The starting design is a nanobody (VHH) modelled against an HxlR-type helix-turn-helix protein from Alphaproteobacteria.

Target sequence: MYPDSESAVLDTPSPRHPTECPVEDWLSFLGHRWNALILWHLSTGAKRFSEIMALLPGITPKVMTDRLELLVERDLVSRSSQNTFPRVTAYQLTESGIAIVSILDQIERWAKRDK

Starting nanobody: QVQLVESGGALVQPGGSLRLSCAASGFTFDIKSMRWYRQAPGKEREWVAAIILLVDITTYEDSVKGRFTISRDDARNTVYLQMNSLKPEDTAVYYCAARLKSERPIPVYSIGNLHWGQGTQVTVSS

Every structure and outcome here is a computed prediction, not a measurement. Residues are numbered sequentially along each chain, without an antibody numbering scheme.

All three binding loops converge on the target's E95, a helical glutamate. From CDR1, K32 and R35 form salt bridges to it and S33 adds a hydrogen bond. CDR2 lays I52, V55 and I57 along the target helix from E95 to I103. CDR3 also meets E95 and spreads over neighbouring target residues, including D75 in a loop and S78 and Q92 in strands. Each design is made from and compared with the best so far, called the reference, which is initially this nanobody.

The first design carries I106N in CDR3, where the isoleucine's backbone hydrogen-bonds to the backbone of target E95. The substitution is predicted to be very harmful. No reliable binding pose emerges. Asparagine offers the same backbone groups, so the side chain may matter for holding the loop in shape.

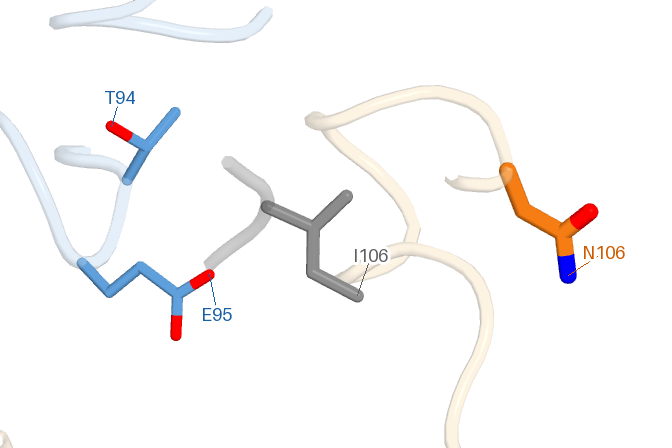
I106N laid onto the reference pose near T94 and E95, with the old side chain gray, the new one orange and target residues blue. Only one of the repeated predictions is pictured each time, with dashes for its possible hydrogen bonds; the text follows the consensus of the predictions, so the two can differ.

R99Y replaces a CDR3 arginine that rests against target E95. The predicted effect is strongly negative, and the nanobody cannot be placed with confidence. A broad, rigid ring may fit poorly among the residues crowding around the glutamate.

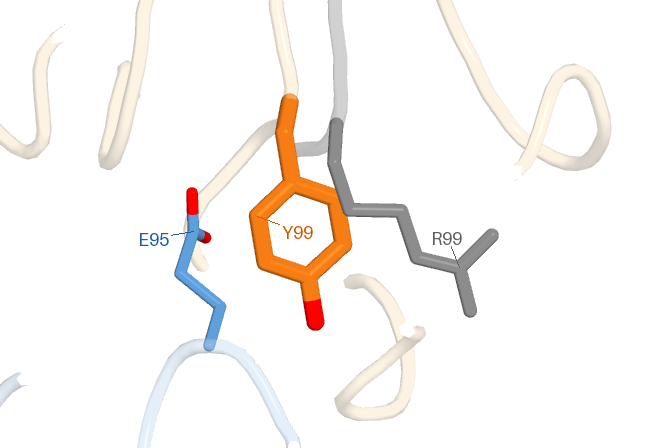
R99Y beside target E95.

I106V puts valine at the CDR3 position whose backbone pairs with target E95. This is predicted to be very harmful, leaving no dependable pose. Hydrophobicity alone seems insufficient here, and valine may be too short to support the loop.

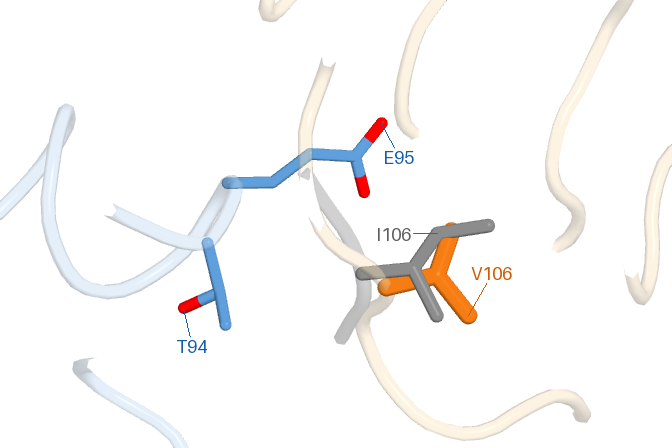
I106V overlaid on the reference pose, with target T94 and E95.

P105N exchanges a CDR3 proline lying against target D75 and S96. It is predicted to be harmless but brings no gain, so the reference stays. The pose shifts, and N105 hydrogen-bonds to target D75 and the backbones of V72 and V77. Binder R99 gains a salt bridge to E95, while R104 and V108 bond to the target backbone at E73 and L93, respectively. However, the I106 backbone bond to E95, the Y109 bond to Q92 and the V55 contact with I103 disappear. Gains and losses plausibly cancel.

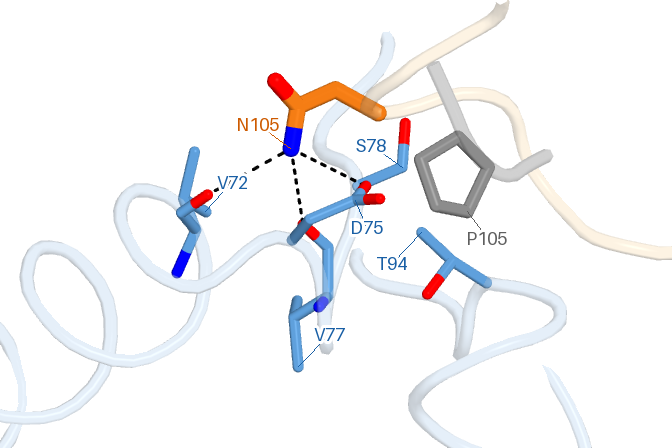
P105N, with the old binder laid onto the new pose, near target V72, D75, V77, S78 and T94.

R35K/R99K changes two arginines at target E95: the first, in CDR1, forms a salt bridge, and the second, in CDR3, lies against it. Together they have a large negative predicted effect, with no convincing complex. Lysine keeps the charge, so arginine's reach or forked hydrogen-bonding group may matter, though neither substitution can be blamed alone.

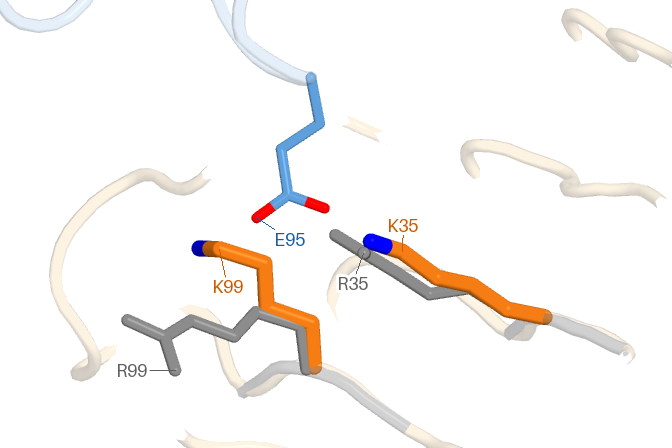
R35K/R99K superimposed on the reference pose around target E95.

V55W/P107Q alters two loops. In CDR2, V55 touches target A99, S102 and I103, while in CDR3, P107 sits against target S78, Q92 and T94. The pair is predicted to be very harmful, and its placement is uncertain. Tryptophan could crowd the helix, losing proline could loosen CDR3, or both.

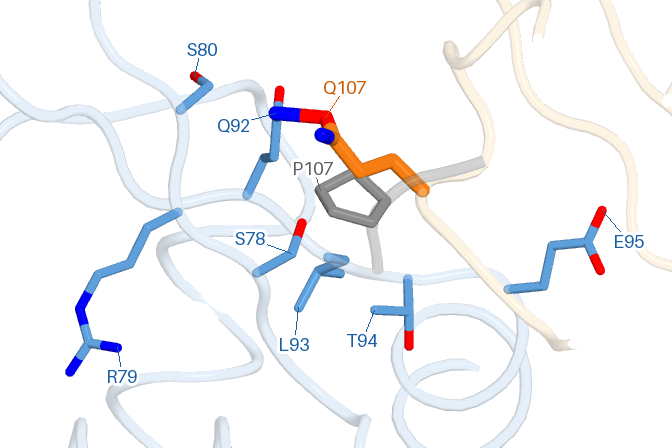
P107Q among target S78, R79, S80, Q92, L93, T94 and E95.

S33Y replaces the CDR1 serine that hydrogen-bonds to target E95. Its predicted effect is strongly negative, and no trustworthy pose remains. Tyrosine also has a hydroxyl, but carries it much farther out on a ring that probably cannot fit here.

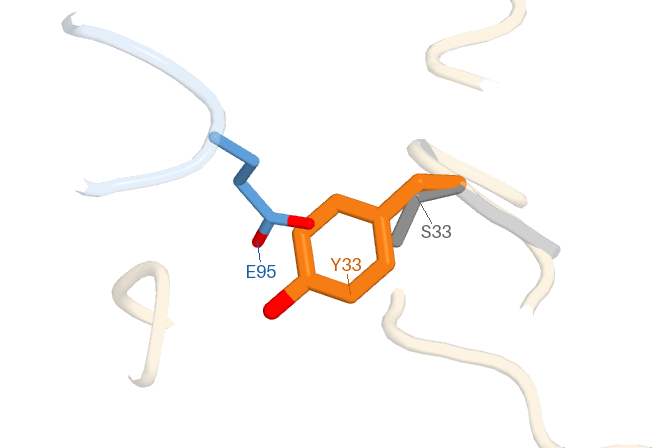
S33Y placed on the reference pose next to target E95.

I106L swaps the CDR3 isoleucine, with its backbone bond to target E95, for its isomer. The substitution is predicted to be harmless and is not carried forward. L106 keeps that bond, and its backbone adds another to E95. Taken with asparagine and valine, this suggests that the loop needs a sufficiently large hydrophobic side chain here, with some freedom in its branching.

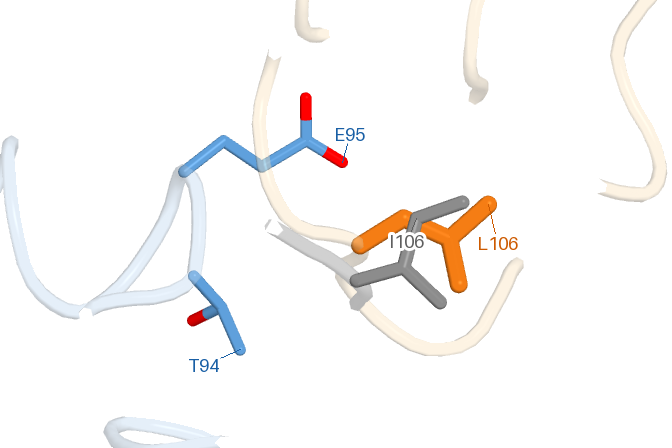
I106L alongside target T94 and E95.

Y109L changes a CDR3 tyrosine that both leans on target Q92 and hydrogen-bonds to it. The change is predicted to be very harmful, and the model finds no assured way to bind. Leucine's side chain cannot hydrogen-bond, which may make it a poor partner for the glutamine's amide.

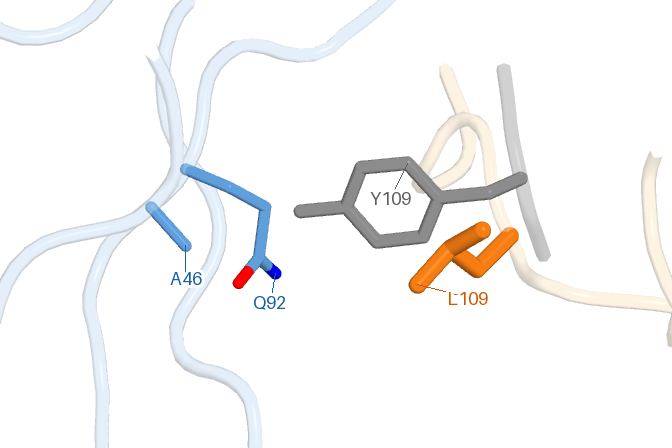
Y109L laid onto the reference pose, with target A46 and Q92.

P107Y replaces the CDR3 proline nestled against target S78, Q92 and T94. A large negative effect is predicted, with no reliable pose to inspect. Proline's compact ring restricts the backbone, and tyrosine probably sacrifices that restraint, the close fit, or both.

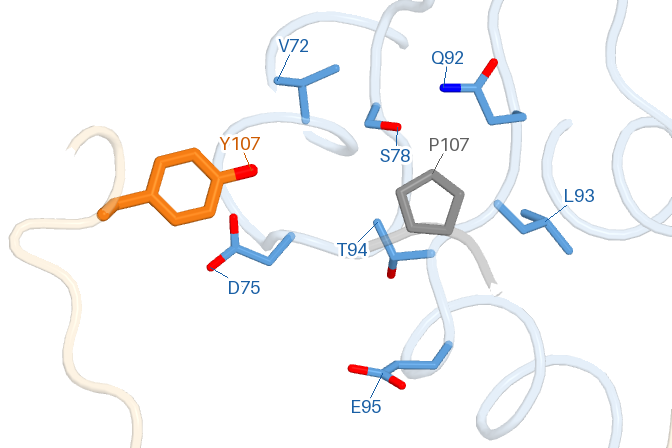
P107Y overlaid on the reference pose among target V72, D75, S78, Q92, L93, T94 and E95.

V55T exchanges a methyl for a hydroxyl where CDR2 meets target A99, S102 and I103. It is predicted to be very harmful, and the complex loses its well-defined arrangement. Because the shape hardly changes, the likely cost is putting a polar group against a largely nonpolar patch.

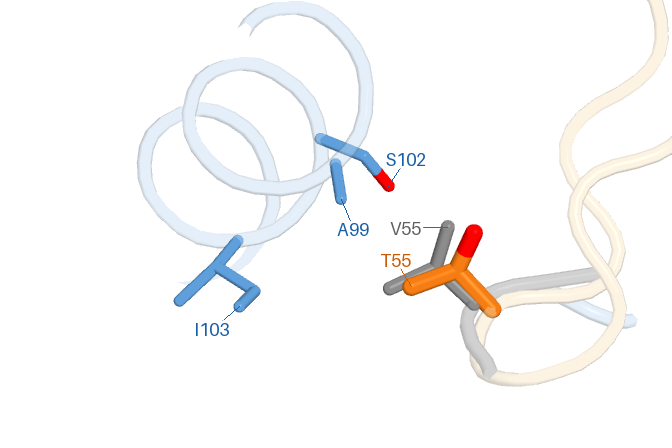
V55T superimposed on the reference pose beside target A99, S102 and I103.

R104H replaces the CDR3 arginine that lies against target D75 and forms a salt bridge with it. The predicted effect is strongly negative, with no clear placement of the nanobody. Histidine is shorter and mostly uncharged at neutral pH, so it probably cannot maintain the bridge.

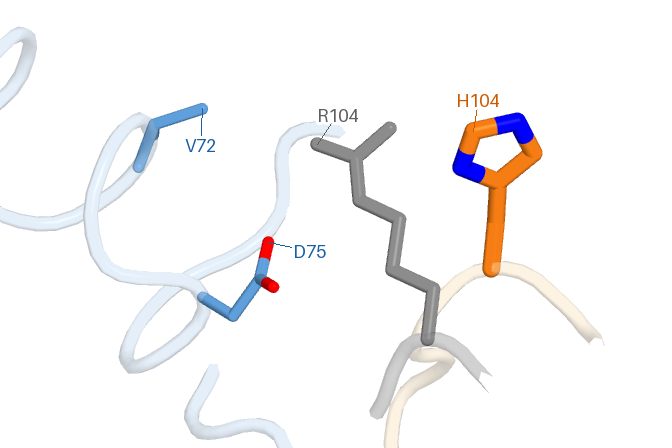
R104H near target V72 and D75.

Y109N puts asparagine in place of the CDR3 tyrosine that touches and hydrogen-bonds to target Q92. This is predicted to be helpful, and the design becomes the reference. N109 keeps a hydrogen bond to Q92 but gives up the packing. Read beside Y109L, this suggests that a polar partner matters more than bulk, although the contacts do not explain why asparagine surpasses tyrosine.

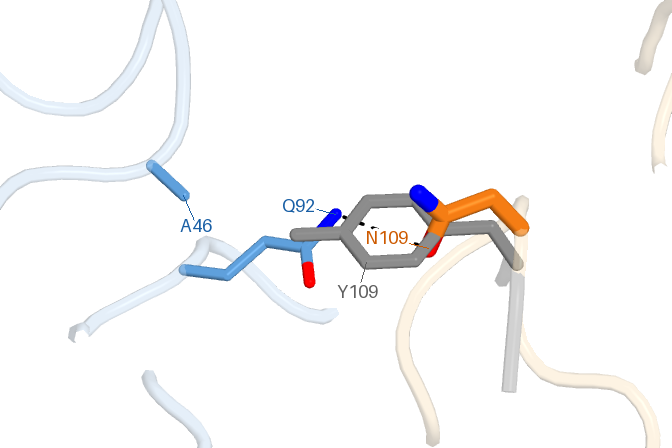
Y109N with target A46 and Q92.

With N109 retained, I52L/R99T changes a CDR2 isoleucine touching target E95 and I98 and the CDR3 arginine resting on E95. The pair is predicted to be harmless, and the reference stands. L52 touches the same residues, and T99 both contacts E95 and hydrogen-bonds to it. Elsewhere, binder P107 loses touch with target T94, and binder V108 with E95. A positive charge at position 99 thus seems dispensable, at least alongside L52.

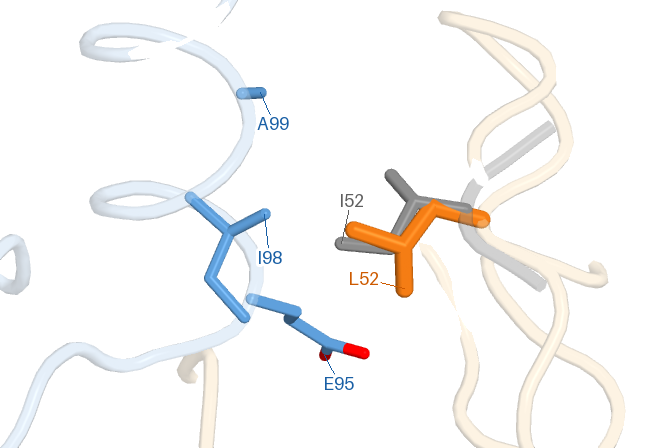
I52L beside target E95, I98 and A99.

K32R replaces the CDR1 lysine that lies against target E95 and forms a salt bridge to it. The predicted effect is positive, so R32 joins N109 in the reference. The arginine still touches E95, but this model lacks its salt bridge, and binder V108 loses its E95 contact. These changes do not account for the gain.

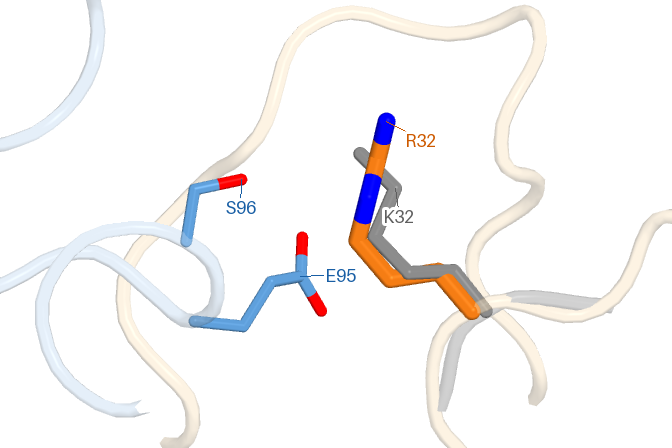
K32R next to target E95 and S96.

T28I/I57V changes a CDR1 threonine with no consistent target contact and a CDR2 isoleucine that, in the current reference, touches target I98 and S102. The combination is predicted to be helpful, and both substitutions are kept. I28 likewise makes no lasting contact, while V57 touches only I98. The contacts offer no clear reason, and neither substitution can be credited separately.

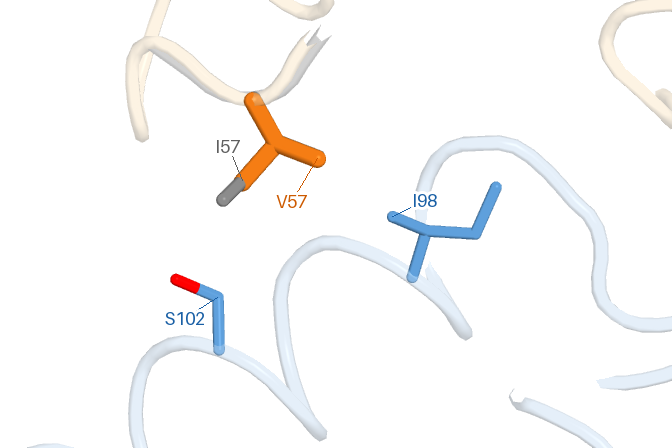
I57V with target I98 and S102.

The best design overall is therefore T28I/K32R/I57V/Y109N: QVQLVESGGALVQPGGSLRLSCAASGFIFDIRSMRWYRQAPGKEREWVAAIILLVDVTTYEDSVKGRFTISRDDARNTVYLQMNSLKPEDTAVYYCAARLKSERPIPVNSIGNLHWGQGTQVTVSS

Relative to the start, the combined predicted effect is strongly positive, though the modelled interface is only moderately confident. In this model, binder R32 does form a salt bridge with target E95.

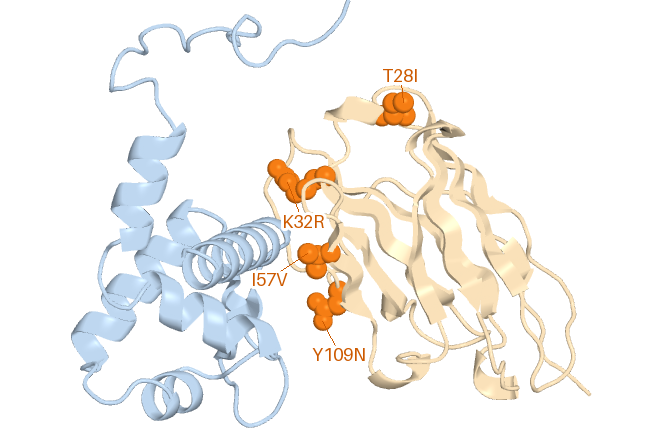
The whole final complex, with the target pale blue, the binder pale orange and side chains that differ from the start as orange spheres.

Against this target, the predictions favor a binder that surrounds E95 with positive charges and hydrogen bonds: arginines at 32 and 35, a small serine at 33, and the backbone of an isoleucine or leucine at 106. Along the target helix, they favor modest nonpolar side chains, with isoleucine at 52 and valines at 55 and 57, the last assessed only alongside I28. Leucine at 52 and threonine in place of arginine at 99 are tolerated together. In CDR3, they favor arginine at 104 for target D75, proline at 107 against the strands and asparagine at 109 for target Q92, while 105 accepts proline or asparagine.

The predictions argue against tyrosine at binder positions 33, 99 or 107, threonine at 55, histidine at 104, valine or asparagine at 106, leucine at 109, and the pairs R35K/R99K and V55W/P107Q. At most of these positions, they favor a side chain that suits the site in both size and polarity.